The target is a glutathione peroxidase from Agaricomycetes fungi, or possibly one domain of it.

Target sequence: MAAKDLVESAIQENKVTVFSKSFCPYCKAAKSLFATNFPDVKLTVYELDQRDDGGDIQSYLAEKTGQRTVPNIFINQKHIGGNDSVQALHKKGELATLVA

Starting binder sequence: QKISKEEAERYIEIVRRLQDQPEIRRGTVKILEKIKNGEEYSDNDRIVLIELFKYLLKKKAKKLSEEEKELIRRIINVLSN

A model of the two together, with the target as the first chain:
Amino acid sequence: MAAKDLVESAIQENKVTVFSKSFCPYCKAAKSLFATNFPDVKLTVYELDQRDDGGDIQSYLAEKTGQRTVPNIFINQKHIGGNDSVQALHKKGELATLVA
Amino acid sequence: QKISKEEAERYIEIVRRLQDQPEIRRGTVKILEKIKNGEEYSDNDRIVLIELFKYLLKKKAKKLSEEEKELIRRIINVLSN
């Protein structure tokens, strides 16, 4: 029931979902990008290092997307990728369009 | 306010000693090696290093000497300006 249902519900119910680890500088960079540039956009964050089911979630995300690494970011039910992906989209002005 | 080769070596040593996650350690050491060698690094590289060293100052303080803390504050300042 566990990881698949949680992940799919989070992605479906939220505009921006970030699967994260609290100690990861790439995760902090991605969260800071959203906080600084889109403060009115709700960011739904799952800190996998602070959850008992974090490993199961990470394994399901790898199966679903081909990406085991964090941050693992979804916008409008679409898999965006990691920090490099959202930084690149922002630099091109495309992240603003996605979160509008 | 450049970071010298000697300073970059010290930052690499700190990261190797204190960053427990192998993937983060490898990636951030790679960025520091660019700095050591005078190579270009991206804005993304810069932001990631800032967050790394802020994390070390906050969560690994007990394993840092006062000299190392000051060294870390210096690189955060350099990278932020």

The site comprises target F23, C24 and T69 in loops, and P25, Y26, K28, A29, S32, N83 and Q87 in helices. All structures and binding effects here are computed and would need confirming by experiment. Mutations are always in the binder, and each trial modifies the incumbent, the best design so far.

## Trial 1

Q: Loop residue Q21 rests on target F23. In helix 3, N44 hydrogen-bonds to target N83 and D84, and I47 lies against target A29. What do Q21->D, N44->T and I47->K do?

A: The variant is expected to be a weaker binder, and it has no reliable pose. Placing charges beside the nonpolar target F23 and A29 may be costly.

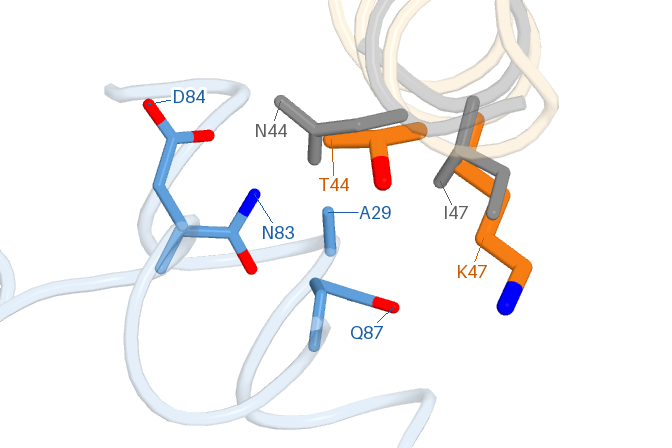
N44->T and I47->K near target A29, N83, D84 and Q87, with old side chains gray, new ones orange and target residues blue. In every panel, a dashed line is a polar contact in that particular model; the text counts only contacts that most of the models share.

## Trial 2

Q: T28 in helix 2 grazes target Y26. In helix 3, V48 sits against target P25 and Y26, and E51 against target P25 and K28. What follows from T28->F, V48->M and E51->M?

A: A weaker binder is expected, with its placement uncertain. The longer methionine may fit poorly where valine sat, and an acid beside target K28 is lost.

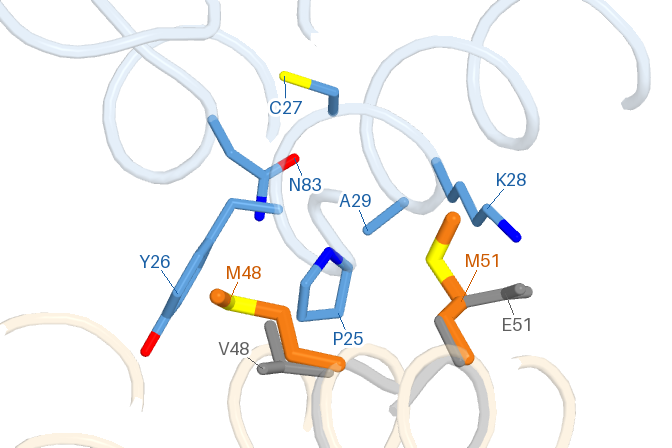
V48->M and E51->M, overlaid on the earlier pose, near target P25, Y26 and K28.

## Trial 3

Q: Suppose we make N44->H, replacing the partner of target N83 and D84, and E51->D, beside target P25 and K28?

A: This is expected to be a much weaker binder. No dependable pose emerges. Aspartate keeps the charge but shortens the reach, which may matter, though the bulkier histidine could also be responsible.

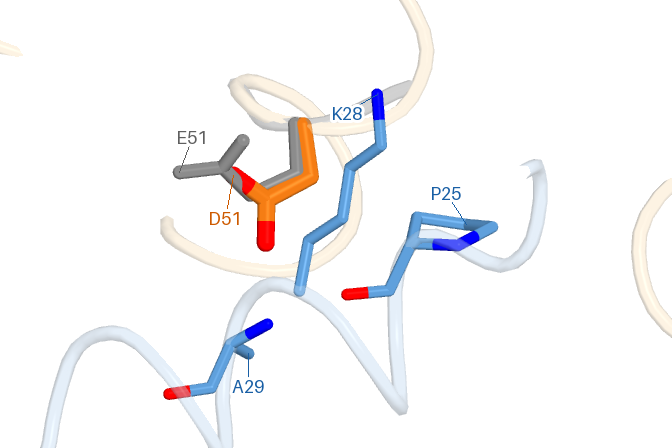
E51->D, overlaid on the earlier pose, near target P25, K28 and A29.

## Trial 4

Q: N44->Q lengthens the amide facing target N83 and D84, V48->I enlarges the residue on target P25 and Y26, and E51->Q neutralizes the one by target K28. How do these fare?

A: We expect a far weaker binder, whose position cannot be settled. Even chemically conservative mutations may upset a close fit.

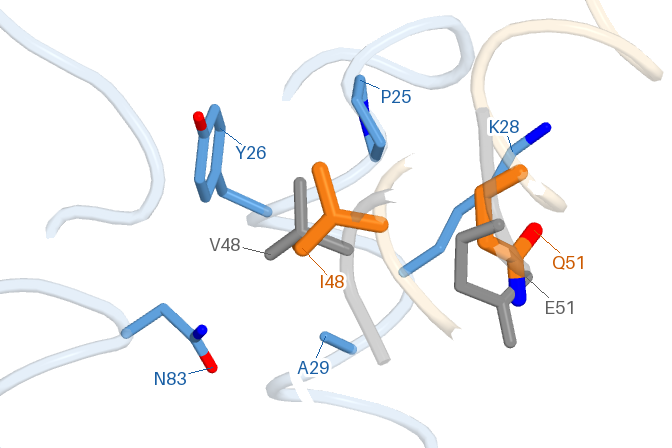
V48->I and E51->Q near target P25, Y26 and K28.

## Trial 5

Q: N44 bonds to target N83 and D84, while I47 touches target A29. What about N44->T with I47->F?

A: The result is expected to be a stronger binder and becomes the incumbent. T44 contacts and hydrogen-bonds to target Q87. F47 spreads across target K28, A29 and S32, and binder E51 gains a salt bridge to target K28. The broad ring probably covers this helical surface better than isoleucine, although the two mutations share the credit.

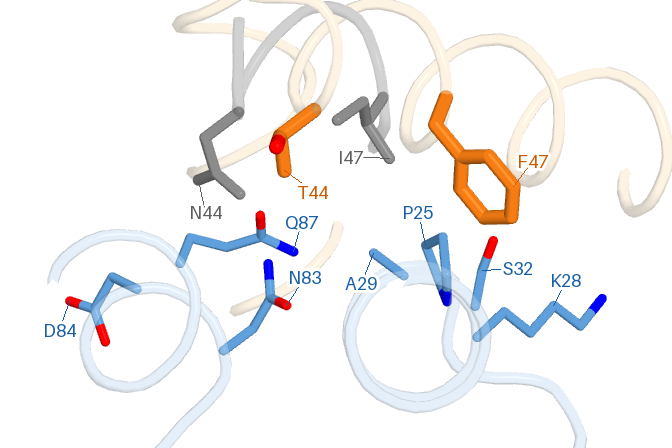
I47->F and N44->T near target K28, A29, S32 and Q87.

## Trial 6

Q: T28 skims target Y26, and E51 lies on target P25 while pairing with target K28. What happens with T28->S and E51->K?

A: A much weaker binder is expected, and no pose is trustworthy. Reversing the charge would turn attraction to target K28 into repulsion, the likeliest explanation.

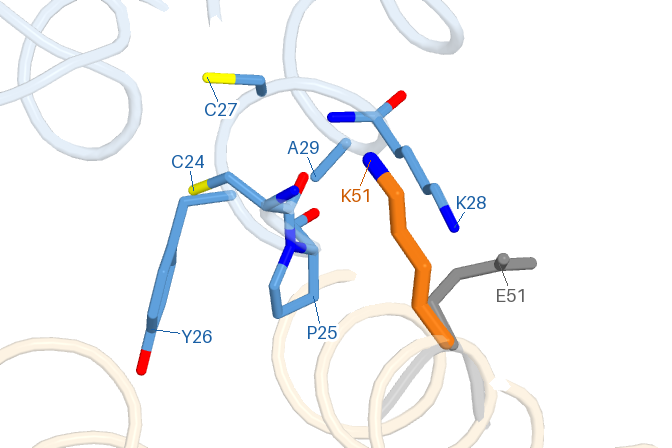
E51->K, overlaid on the earlier pose, near target P25 and K28.

## Trial 7

Q: In helix 2, P22 has no lasting target contact and E23 brushes target T69. T44 touches and hydrogen-bonds to target Q87. What do P22->A, E23->D and T44->V bring?

A: This design, expected to be a stronger binder, takes over as incumbent. A22 has no steady contact either, D23 still brushes target T69, and V44 stays against target Q87 without the hydrogen bond. That bond appears dispensable, but the contacts do not explain the gain.

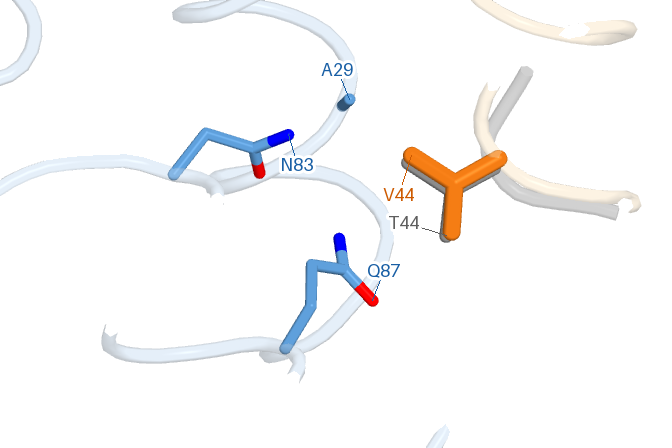
T44->V near target A29, N83 and Q87.

## Trial 8

Q: I24 in helix 2 covers target F23, C24 and P25. E51 pairs with target K28, and L52 now only grazes target P25. Where do I24->R, E51->A and L52->E lead?

A: They give what is expected to be a far weaker binder, without a credible pose. Charged groups probably suit this nonpolar patch badly, and alanine cannot form the salt bridge.

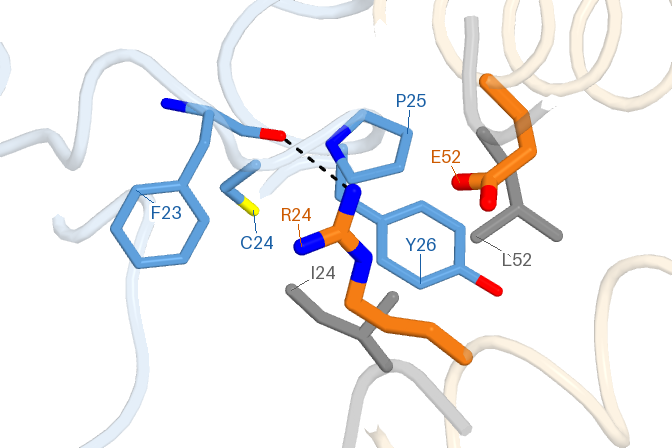
I24->R and L52->E near target F23, C24 and P25.

## Trial 9

Q: Q21 lies against target F23, and V44 against target Q87. What is the effect of Q21->P and V44->T?

A: Expect a much weaker binder. T44 recovers its hydrogen bond to target Q87, but P21 scarcely reaches target F23. Since threonine served in an earlier incumbent, the short, rigid proline is the likelier cause, though both may contribute.

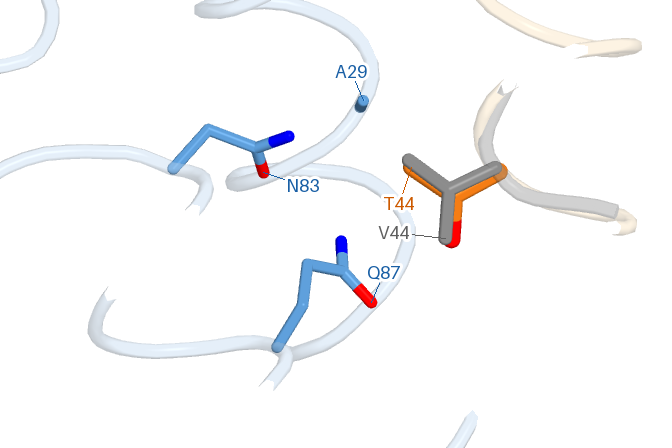
V44->T near target A29, N83 and Q87.

## Trial 10

Q: Q21 meets target F23, E51 pairs with target K28, and L52 lightly touches target P25. What comes of Q21->W, E51->A and L52->D?

A: The design is expected to be a far weaker binder, and its placement is unresolved. As in trial 8, the salt-bridging residue goes and an acid replaces leucine, so the tryptophan cannot be judged separately.

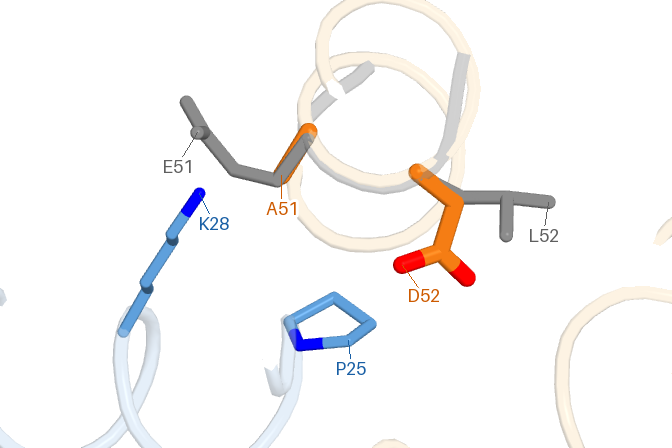
E51->A and L52->D, overlaid on the earlier pose, near target P25 and K28.

## Trial 11

Q: F47 spans target K28, A29 and S32, V48 contacts target P25 and Y26, and E51 pairs with target K28. What if F47->Y, V48->F and E51->F make them all aromatic?

A: A much weaker binder is the expectation, with no convincing pose. The added rings may crowd the target helix, and the charge pairing is forfeited.

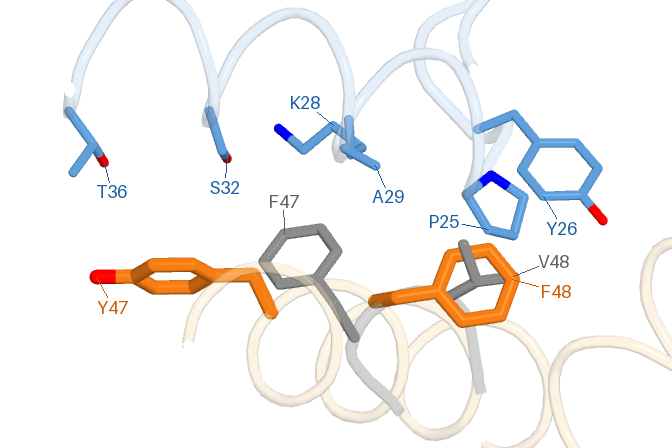
F47->Y and V48->F near target P25, Y26, K28, A29 and S32.

## Trial 12

Q: V48 rests on target P25 and Y26, and Y55, further along helix 3, on target F23. How does V48->Y with Y55->M compare?

A: It is expected to be a far weaker binder and finds no reliable pose. Tyrosine may be too large for position 48, while methionine gives up the ring-to-ring contact with target F23.

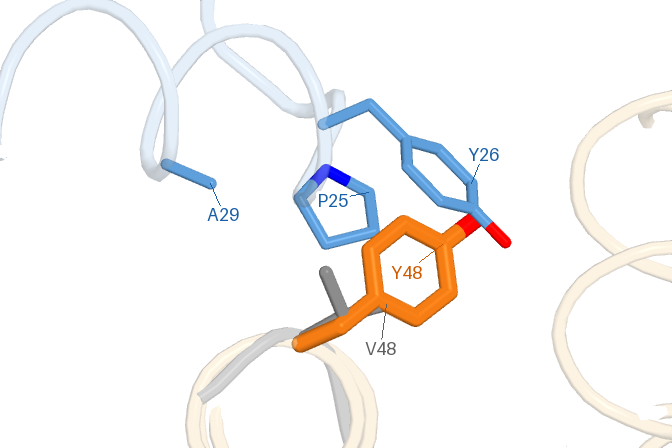
V48->Y, overlaid on the earlier pose, near target P25, Y26 and A29.

## Trial 13

Q: G27 in helix 2 just reaches target Y26, which V48 also contacts along with target P25. What do G27->V and V48->I do?

A: We expect a much weaker binder, and cannot place it with confidence. Both mutations add bulk near target Y26, where room may be scarce.

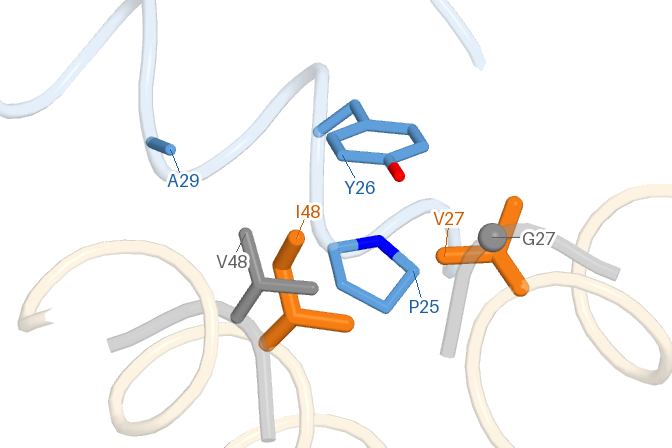
V48->I and G27->V near target P25, Y26 and A29.

## Trial 14

Q: Q21 contacts target F23, T28 skims target Y26, and F47 covers target K28, A29 and S32. What about Q21->K, T28->S and F47->Y?

A: Together they yield what is expected to be a far weaker binder. Its pose is uncertain, so contacts offer no explanation. Tyrosine keeps the ring, but either its hydroxyl or the other mutations may interfere.

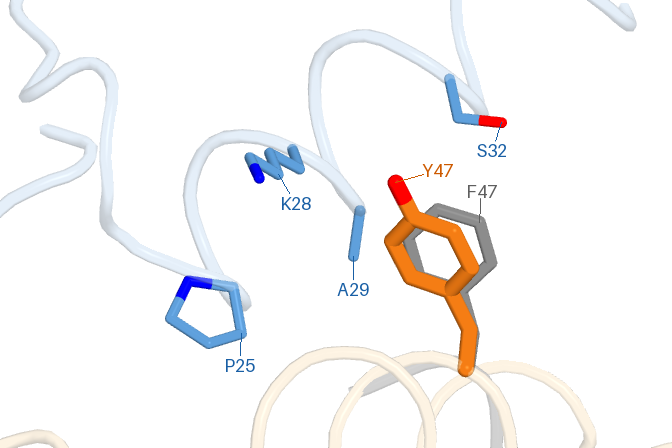
F47->Y near target K28, A29 and S32.

## Trial 15

Q: D23 brushes target T69, F47 spans target K28, A29 and S32, and V48 sits on target P25 and Y26. What follows from D23->E, F47->I and V48->I?

A: This variant is expected to be a much weaker binder. E23 and I48 keep their predecessors' contacts, but I47 holds only target A29. Lost coverage of target K28 and S32 is a plausible cause.

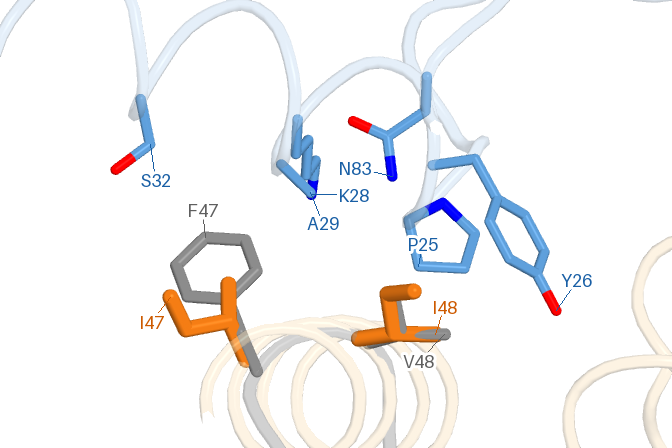
V48->I and F47->I near target P25, Y26, K28, A29 and S32.

## Trial 16

Q: With Q21 on target F23 and F47 across target K28, A29 and S32, how do Q21->E and F47->L fare?

A: A far weaker binder is expected. E21 still contacts target F23, while L47 retreats to target A29. Hydrophobicity alone seems insufficient at position 47, although the new charge at 21 may also cost something.

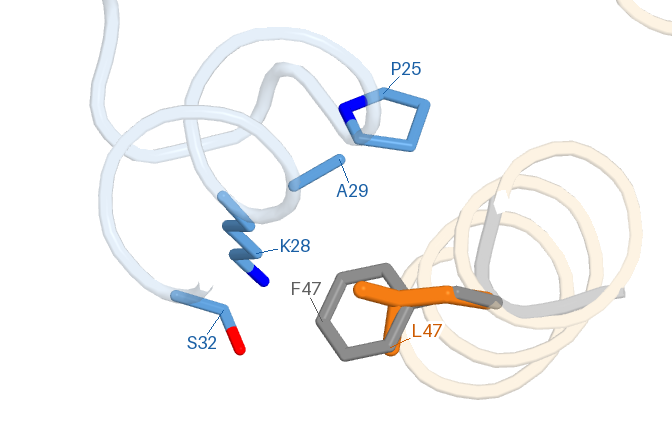
F47->L near target K28, A29 and S32.

## Trial 17

Q: E9 in helix 1 has no steady target contact. F47 covers target K28, A29 and S32, and V48 meets target P25 and Y26. What do E9->D, F47->Q and V48->I bring?

A: The outcome is expected to be a much weaker binder. D9 has no steady contact, and I48 keeps valine's partners. Q47 touches target A29 and hydrogen-bonds to target S32, but loses target K28. That bond probably cannot replace the ring's broad contact.

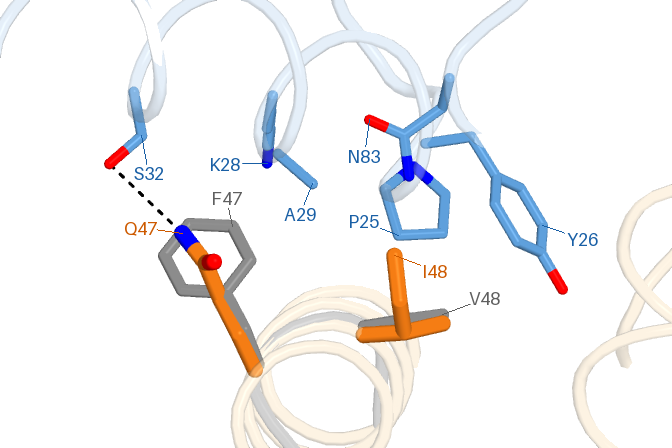
F47->Q and V48->I near target P25, Y26, K28, A29 and S32.

## The final design

The best design comes from trial 7 and carries P22->A, E23->D, N44->V and I47->F relative to the start. It is expected to be a much stronger binder than the starting design, and its interface is predicted with confidence.

Final sequence: QKISKEEAERYIEIVRRLQDQADIRRGTVKILEKIKNGEEYSDVDRFVLIELFKYLLKKKAKKLSEEEKELIRRIINVLSN

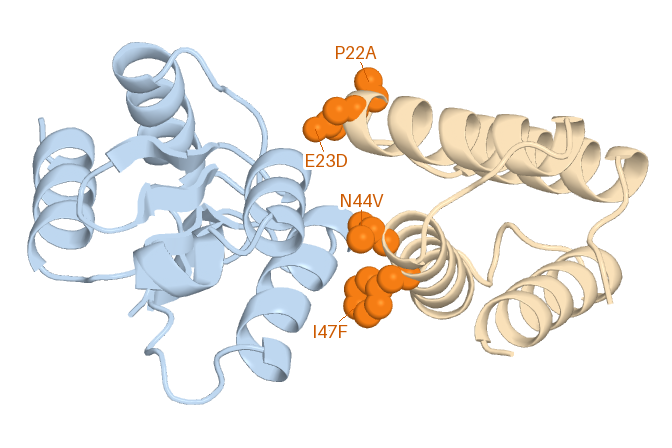
The final complex, with the target pale blue, the binder pale orange and side chains that differ from the start as orange spheres.

## What this target wants

Every trial combines mutations, so preferences at single positions remain inferences. The predictions favor nonpolar cover over target F23, C24 and P25, supplied by binder I24, with binder Q21 and Y55 also against target F23. Along binder helix 3, they favor a small branched residue, valine, at 44 against target Q87, phenylalanine at 47 across target K28, A29 and S32, a compact valine at 48 on target P25 and Y26, and glutamate at 51 to pair with target K28.

They disfavor designs that enlarge binder position 48, add bulk near target Y26, put charges at binder positions 24 or 52, or replace binder Q21, F47 or E51. Extra hydrogen bonds to target Q87 or S32 do not appear to make up for lost packing.